# Reading a minibinder interface with the phage PhiH1 repressor

The target is the phage PhiH1 repressor protein from Halobacteria, possibly a single domain of it: MRRHAEWMAHADERIVEFLADYGNHQPSQITDGLAELGPEMDYHPKYVGRRCRTLAAYGLLRNLGNGLYQVTDEGRAYLAGELDASELTRNDE

The starting design is an 84-residue minibinder: NNNVAGMNDDEKDAYLELLWSRIDKFLRSIPESAVTSAQESAFVKLLARRVVGEISQEELARQMTAVSGDPDLVERMLRAIFDQ

In silico complex, binder last:
């Protein structure tokens, strides 16, 4: 099972899962897709963008340029319960 | 009152980013189970509505309390967000 890390918001798991399930997207597209899945996932698009930047800084996503995000091998391992996200450290680029 | 009335869109965006960083920090300081994903998404949107002036500070507190059902938590949260 996935492990909650203290640095993570609830939105983060939804974002990583969405990108793993539906492919690479920009934050506005992620926002729209999550809102279609349920009202509990209807986040403000700029907040989704903020979380995408944080997820990339911790290595669960990568920014491909132009704000298009892709899940990393670490992000897939997180979703599979094979990675403890609390052990990740942030790289503020 | 609207203490954001003198802000342009870039200033409002920067302020909202600051408030969101503070709520994220507050939520990290309490158990994960204390706030659900639905409550998190609602709090995030309510802060945006406050910053753009759609609701007052008093209405923000009232609606956050309605979302969480825990007025003591909301008081602590709003202090963490706005009393920095």
């Amino acid at each position: 099972m996935r492990r909650h890390a203290e640095w993570m918001a609830h939105a983060d798991e939804r974002i990583v899962e969405f990108l793993a399930d539906y492919g690479n997207h920009q934050p506005s597209q992620i926002t729209d897709g999550l809102a279609e899945l349920g009202p509990e996932m209807d986040y403000h698009p700029k907040y989704v963008g903020r979380r995408c930047r944080t997820l990339a800084a911790y290595g669960l996503l990568r920014n491909l340029g132009n704000g298009l995000y892709q899940v990393t091998d670490e992000g897939r391992a997180y979703l599979a319960g094979e990675l403890d996200a609390s052990e990740l450290t942030r790289n503020d680029e | 009152n609207n203490n954001v009335a003198g802000m342009n869109d870039d200033e409002k965006d920067a302020y909202l980013e600051l408030l969101w960083s503070r709520i994220d920090k507050f939520l990290r300081s309490i158990p994960e189970s204390a706030v659900t994903s639905a409550q998190e998404s609602a709090f995030v949107k309510l802060l945006a509505r406050r910053v753009v002036g759609e609701i007052s500070q008093e209405e923000l507190a009232r609606q956050m309390t309605a979302v969480s059902g825990d007025p003591d938590l909301v008081e602590r949260m709003l202090r963490a967000i706005f009393d920095q």

The site combines the target's N-terminal region, around His10, with a loop carrying Glu40, Asp42 and Tyr43 and a basic helix carrying Lys46, Tyr47, Arg50, Arg51 and Arg53. The binder meets it with its first two helices and the loop between them.

All structures and outcomes here are computed, and none has been confirmed by experiment. Each candidate is made from, and compared with, the best design so far, called the incumbent.

## 1. Serine 41 to methionine

What happens when serine 41, in the binder's second helix, becomes methionine? Predicted affinity falls sharply. Serine rests against target Tyr43, while methionine also reaches target Glu40 and Asp42. However, binder Ser37 loses its hydrogen bond to the target's Glu40 backbone, and binder Asp24 and Glu40 lose packing on target Tyr47 and Tyr43, respectively. The longer side chain may wedge the surfaces apart.

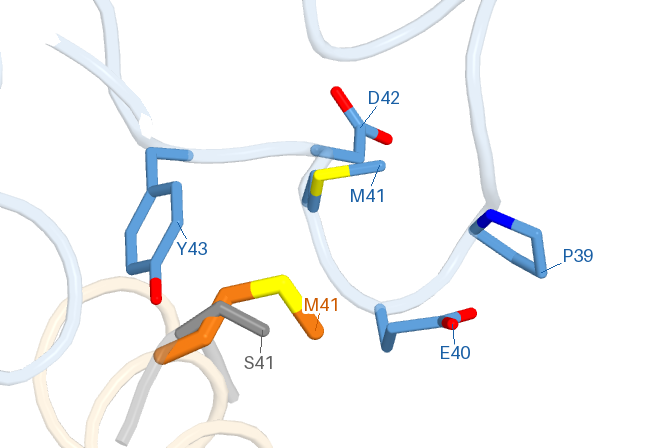
Serine 41 (gray) to methionine (orange), with target Pro39 through Tyr43 in blue. In every panel, a dashed line is a polar contact in that particular model; the text goes by what most predictions agree on, which may be fewer bonds.

## 2. Serine 21 to alanine

How does serine 21 to alanine, in the first helix, fare? It is predicted to strengthen binding, and this candidate becomes the incumbent. Both side chains only graze target Arg50, and binder Trp20 stops packing against that arginine, so the contacts do not explain the gain. Alanine's preference for helices may contribute.

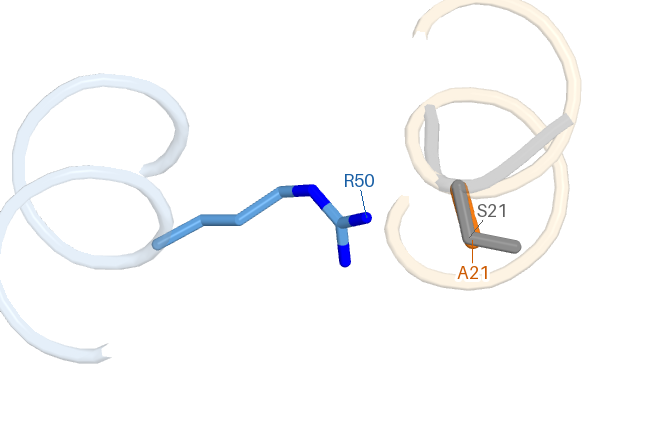
Serine 21 to alanine, beside target Arg50.

## 3. Arginine 28 to leucine, valine 35 to aspartate

What follows from arginine 28 to leucine in the first helix, together with valine 35 to aspartate in the loop? The pair is predicted to impair binding severely. Leucine keeps arginine's contact with target Glu6 but not Trp7, and aspartate lacks valine's backbone hydrogen bond to target His10. Binder Glu32 and Ser37 also lose hydrogen bonds to target His10 and Tyr43, respectively. The loop may have shifted, though either mutation could be responsible.

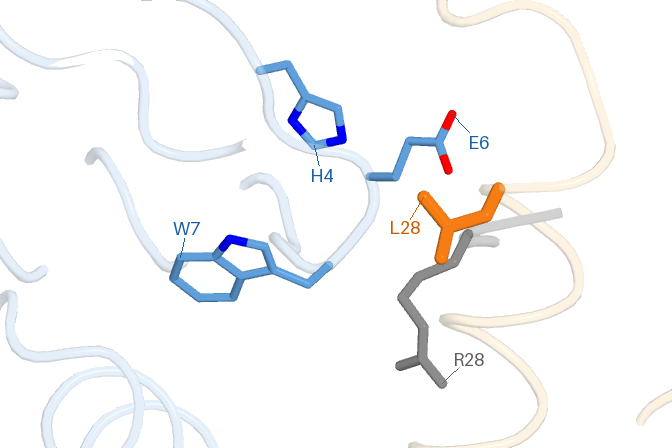
Arginine 28 to leucine, with target His4, Glu6 and Trp7.

## 4. Glutamate 32 to arginine

What does a charge reversal in the loop, glutamate 32 to arginine, do? Predicted affinity rises, and the mutation is carried forward. Arginine gives up a hydrogen bond to target His4 but preserves the packing on His4 and His10 and the backbone bond to His10. It adds a hydrogen bond to the target's Met8 backbone and a salt bridge with target Glu13, suggesting that a positive charge suits this acidic neighbor.

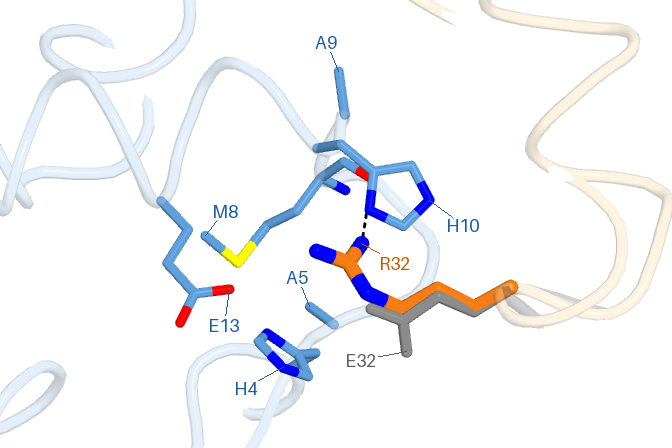
Glutamate 32 to arginine, with target His4, Met8, His10 and Glu13.

## 5. Serine 37 to tyrosine

How does the design respond to serine 37 to tyrosine, early in the second helix? The mutation is predicted to weaken binding. Serine hydrogen-bonds to target Tyr43 and the target's Glu40 backbone. Tyrosine stays against target His10 but trades those bonds for packing on target Glu13 and Arg14 and a hydrogen bond to Glu13. The original ties to the target's loop appear to be worth more.

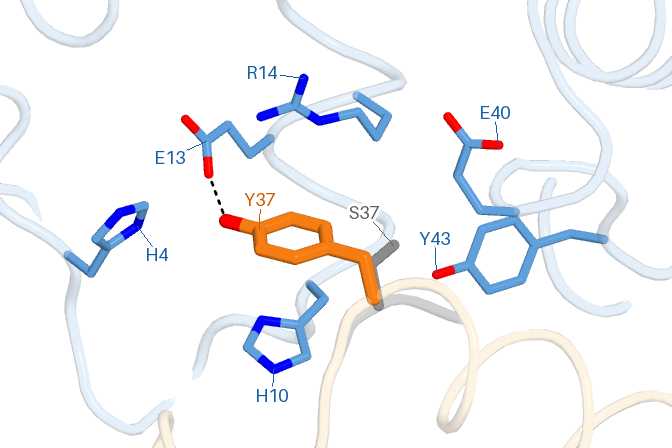
Serine 37 to tyrosine, with target His10, Glu13, Arg14, Glu40 and Tyr43.

## 6. Glutamate 40 to arginine

What comes of changing the binder's glutamate 40 to arginine, in the second helix? Predicted affinity drops steeply. Glutamate nestles against target Ala9, His10 and Tyr43, hydrogen-bonding to Tyr43 and to the backbone of His10 and Ala11. The variant cannot be placed reliably, so its contacts are unknown. A carboxylate can accept hydrogen bonds from backbone amides, a role that arginine presumably cannot fill.

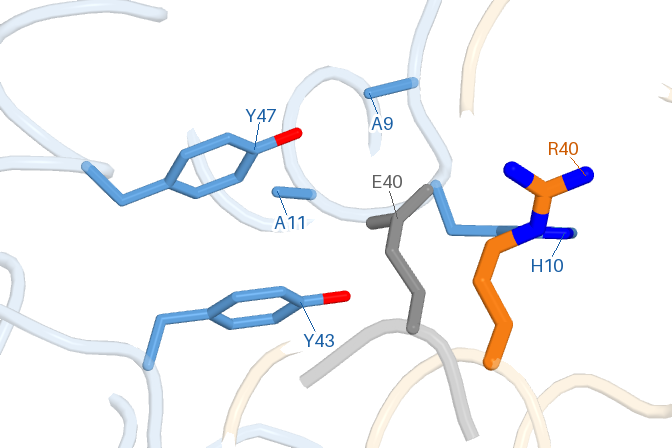
Glutamate 40 to arginine, overlaid on the earlier design's pose, with target Ala9, His10, Ala11 and Tyr43.

## 7. Serine 37 to asparagine, valine 44 to leucine

What if the second helix takes both serine 37 to asparagine and valine 44 to leucine? Binding is predicted to weaken greatly. Asparagine loses serine's hydrogen bonds and merely brushes target His10 and Glu40. Leucine keeps valine's contact with target Tyr47 and adds Tyr43, while binder Glu40 loses its packing on target Ala9. The missing bonds are a plausible cause, but neither mutation is tested alone.

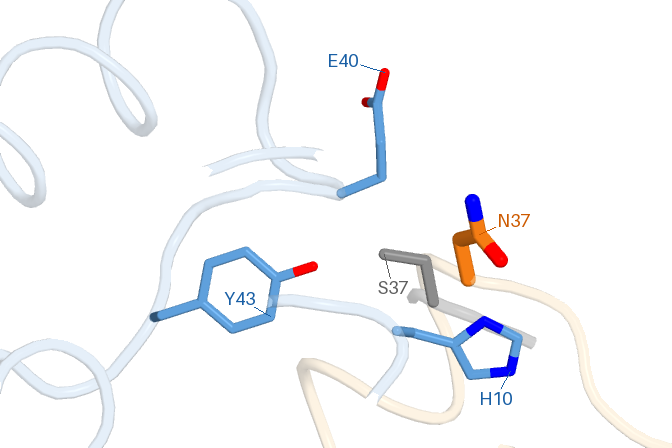
Serine 37 to asparagine, with target His10, Glu40 and Tyr43.

## 8. Tryptophan 20 to tyrosine, serine 41 to lysine

How do tryptophan 20 to tyrosine, in the first helix, and serine 41 to lysine act together? They bring a large fall in predicted affinity. Tyrosine retains target Lys46 and Tyr47 but loses His44. Lysine extends beyond target Tyr43 to Glu40 and Asp42, and bonds to the Pro39 backbone. Binder Arg32 loses its backbone bond to target His10, and binder Glu40 its packing on target Tyr43, perhaps through crowding.

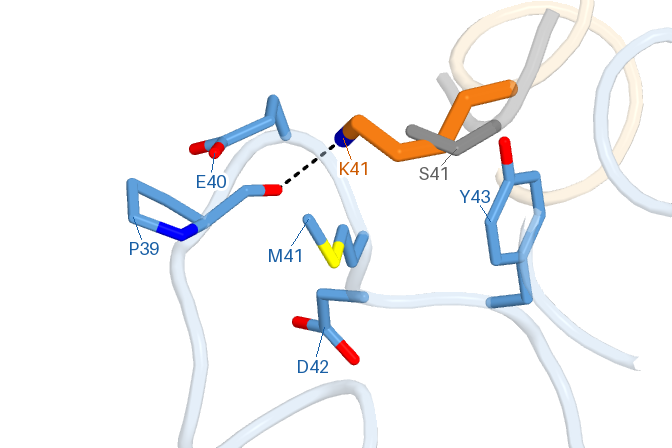
Serine 41 to lysine, with target Pro39 through Tyr43.

## 9. Serine 41 to leucine

Where does serine 41 to leucine leave the design? It is predicted to impair binding. Leucine touches target Glu40 as well as Tyr43, but binder Glu40 again loses its packing on that tyrosine, and binder Arg32 its backbone bond to target His10. Extra bulk here seems to cost contacts elsewhere.

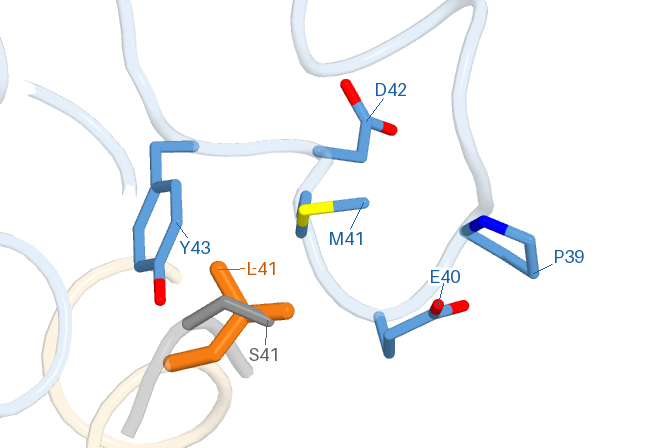
Serine 41 to leucine, with target Pro39 through Tyr43.

## 10. Serine 37 to alanine, valine 44 to proline

What is the effect of serine 37 to alanine with valine 44 to proline? Predicted affinity falls a long way. Alanine has no hydroxyl and makes none of serine's hydrogen bonds. Proline still meets target Tyr47, but may distort the helix. Either change could outweigh the new bond from binder Ser41 to the target's Glu40 backbone and the new packing of binder Lys45 on target His44.

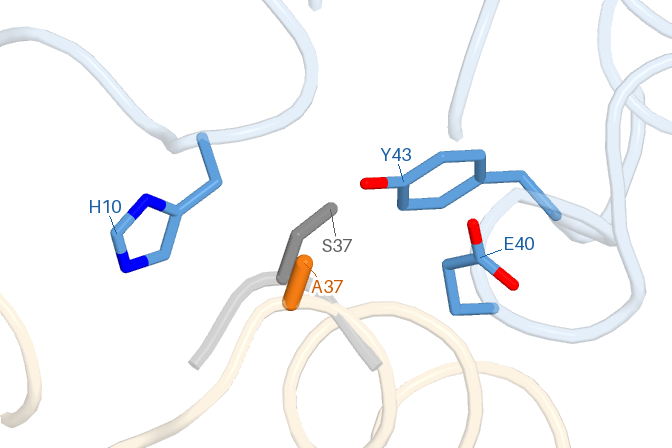
Serine 37 to alanine, with target His10, Glu40 and Tyr43.

## 11. Aspartate 24 to threonine

How does aspartate 24 to threonine, in the first helix, turn out? It is predicted to weaken binding drastically. Aspartate forms salt bridges with target Arg50 and Arg51, and both packs against and hydrogen-bonds to target Tyr47. Neutral threonine hardly reaches Tyr47 or Arg51, which suggests that this basic patch needs a negative partner.

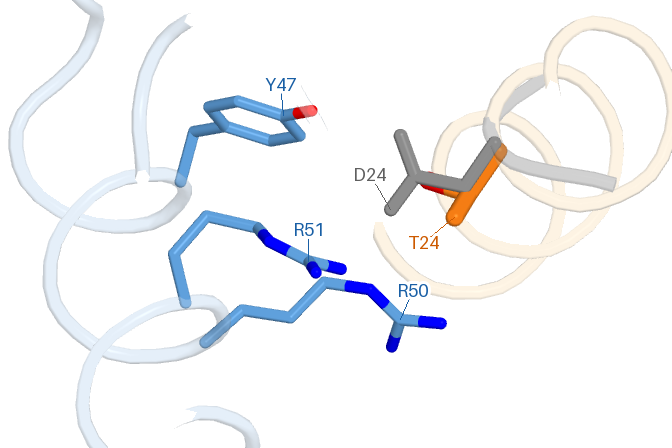
Aspartate 24 to threonine, with target Tyr47, Arg50 and Arg51.

## 12. Serine 41 to threonine

What about serine 41 to threonine, which adds a methyl group? Predicted affinity declines. Threonine keeps the contact with target Tyr43, adds target Glu40 and Asp42, and hydrogen-bonds to that glutamate's backbone. These gains do not explain the result, although a branched side chain may fit poorly in a helix so close to the target.

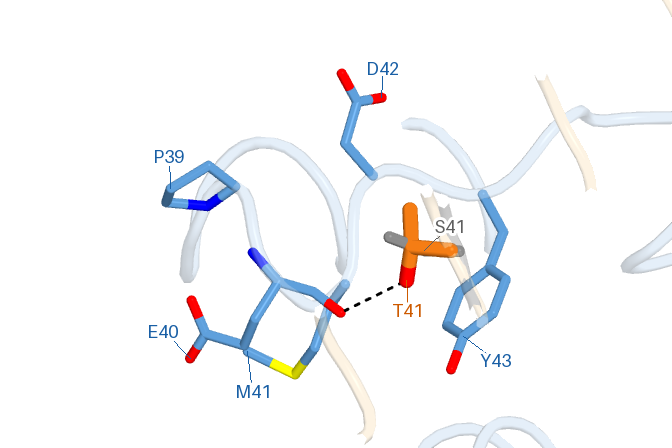
Serine 41 to threonine, with target Pro39 through Tyr43.

## 13. Arginine 28 to glycine, serine 41 to glycine

What happens with arginine 28 to glycine and serine 41 to glycine? Together they are predicted to improve binding, and both pass into the incumbent. Gly28 loses target Trp7 and scarcely meets Glu6, while Gly41 only skims target Asp42 and Tyr43. Binder Glu17 and Lys45 gain packing on target Arg50 and His44, respectively, though binder Ser37 loses its packing on target His10. Less bulk may let the helices settle better, but neither glycine can be credited separately.

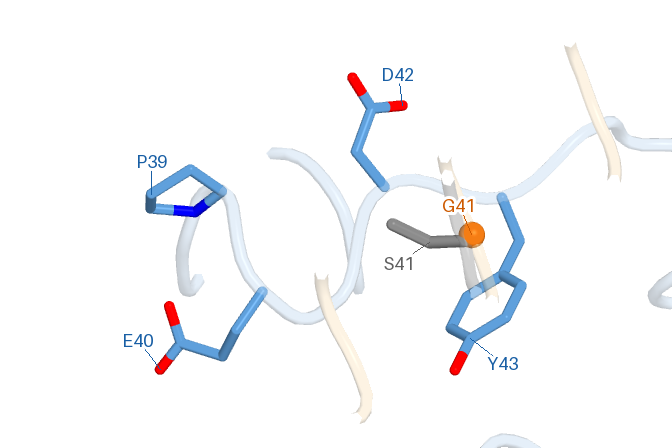
Serine 41 to glycine, with target Pro39, Glu40, Asp42 and Tyr43.

## 14. Alanine 21 to arginine

How does alanine 21 to arginine compare with the incumbent? Its predicted affinity is lower. Where alanine makes glancing contact with target Arg50, arginine presses against it, bringing like charges together, and binder Glu17 loses its packing there. Repulsion is a likely explanation.

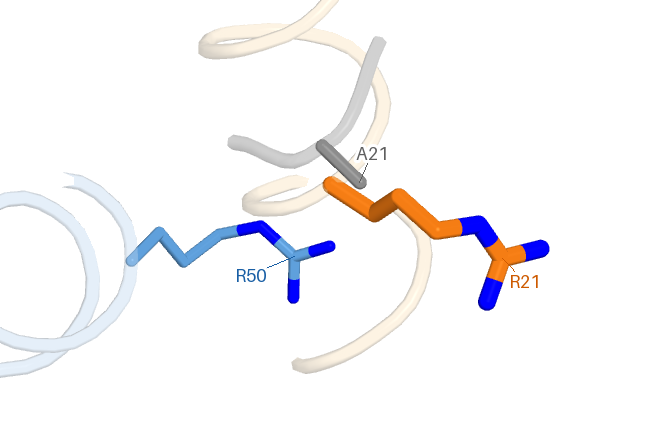
Alanine 21 to arginine beside target Arg50, with the old binder overlaid on the new pose.

## 15. Tryptophan 20 to phenylalanine

What does tryptophan 20 to phenylalanine do? Predicted affinity is essentially unchanged, so the incumbent stays. Tryptophan in the incumbent lies against target His44, Lys46, Tyr47 and Arg50. Phenylalanine keeps all but His44, and binder Ser37 regains its packing on target His10. A smaller aromatic ring appears sufficient.

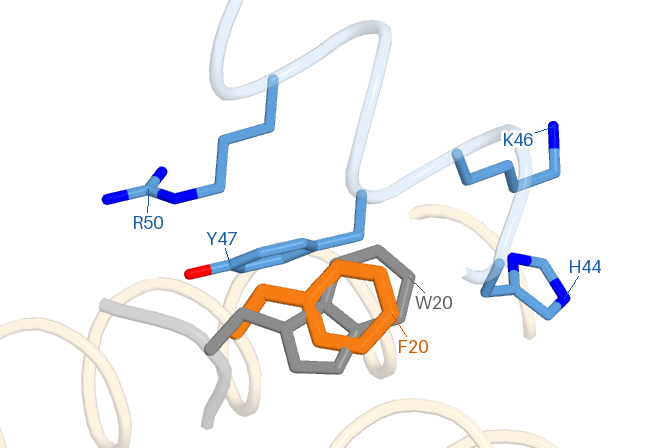
Tryptophan 20 to phenylalanine, with target His44, Lys46, Tyr47 and Arg50.

## 16. Glutamate 40 to methionine

What results from changing the binder's glutamate 40 to methionine? The mutation is predicted to impair binding heavily, and no trustworthy arrangement of the complex emerges. Methionine is similar in length but lacks the carboxylate that bonds to target His10, Ala11 and Tyr43. As with arginine, the inference is that this position needs a strong hydrogen-bond acceptor.

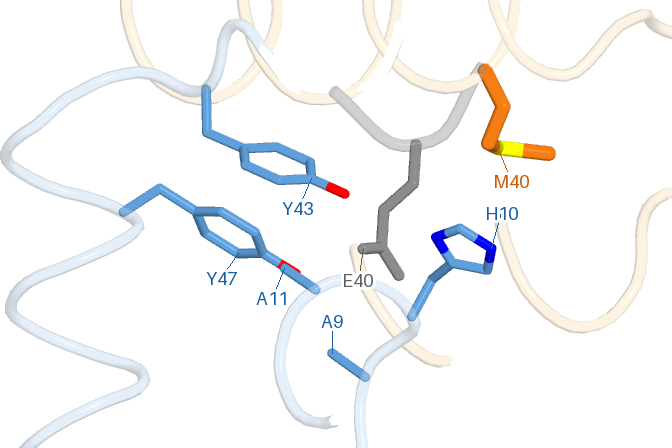
Glutamate 40 to methionine, with target Ala9, His10, Ala11 and Tyr43.

## 17. Tryptophan 20 to tyrosine

How does tryptophan 20 to tyrosine behave alone? Predicted binding holds about level, and tryptophan is retained. Tyrosine keeps target Lys46 and Tyr47 but loses His44 and Arg50, while binder Leu16 and Ser37 pick up packing on target Lys46 and His10, respectively. This points to lysine as the main liability in candidate 8, although the incumbent has changed since then.

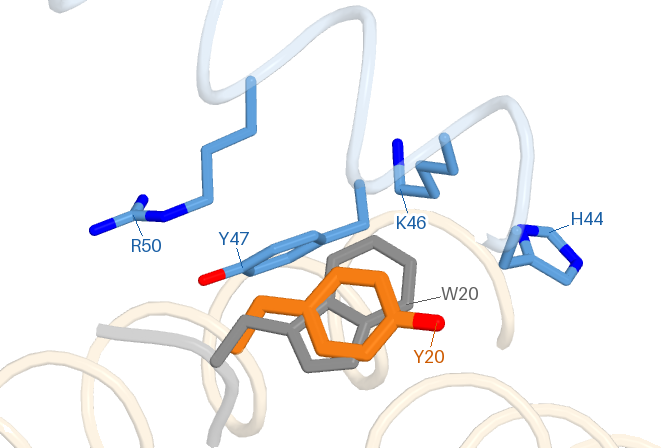
Tryptophan 20 to tyrosine, with target His44, Lys46, Tyr47 and Arg50.

## 18. Serine 37 to phenylalanine, valine 44 to arginine

What do serine 37 to phenylalanine and valine 44 to arginine produce? Predicted affinity plunges, and the modelled complex is too uncertain to show new contacts. Phenylalanine removes the hydroxyl that bonds to the target's loop, and arginine puts a long, charged side chain where valine meets target Tyr47. Either could be disruptive.

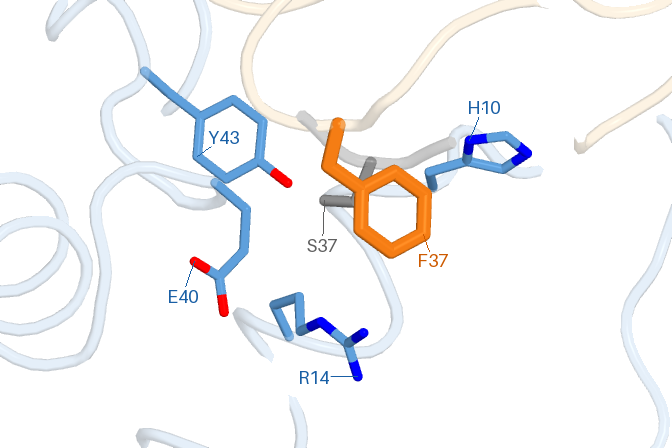
Serine 37 to phenylalanine, with target His10, Arg14, Glu40 and Tyr43.

## The resulting design and what the target favors

Candidate 13 is the best overall, with a confidently modelled interface and far stronger predicted binding than the start. It carries serine 21 to alanine, arginine 28 to glycine, glutamate 32 to arginine and serine 41 to glycine.

Its sequence is: NNNVAGMNDDEKDAYLELLWARIDKFLGSIPRSAVTSAQEGAFVKLLARRVVGEISQEELARQMTAVSGDPDLVERMLRAIFDQ

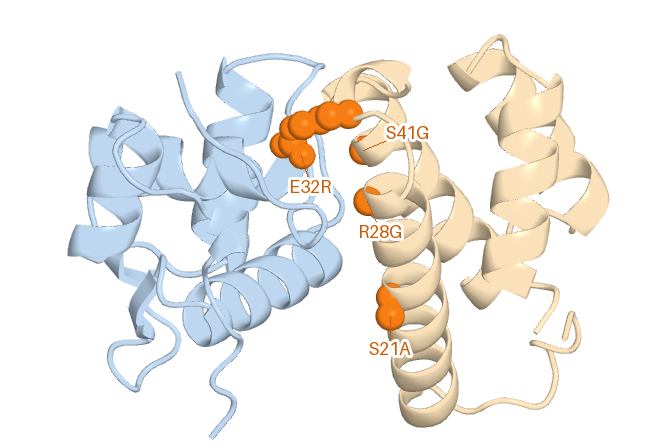
The final complex, with the target in pale blue, the binder in pale orange and side chains that differ from the start as orange spheres.

Along the binder's first helix, the predictions favor acidic residues facing the target's basic helix. Binder Asp24 pairs with target Arg50 and Arg51. Binder Asp13 pairs with target Lys46, and binder Glu17 with target Arg50 and Arg53, though neither is varied here. Among these acids, position 20 accepts tryptophan, phenylalanine or tyrosine, and position 21 does best with alanine.

In the binder's loop and second helix, the predictions favor Arg32 reaching target Glu13, the Val35 backbone bonding to target His10, and the small hydroxyl of Ser37 engaging the target's loop. They especially favor a carboxylate at binder position 40, directed at the target's His10 and Ala11 backbone and at Tyr43. Binder Val44 on target Tyr47 and binder Lys45 on target Asp42 extend this face.

The predictions argue against removing the binder's acids at 24 or 40, replacing Ser37, placing a positive charge at 21, or putting anything larger than serine at 41, where added contacts repeatedly accompany weaker predicted binding.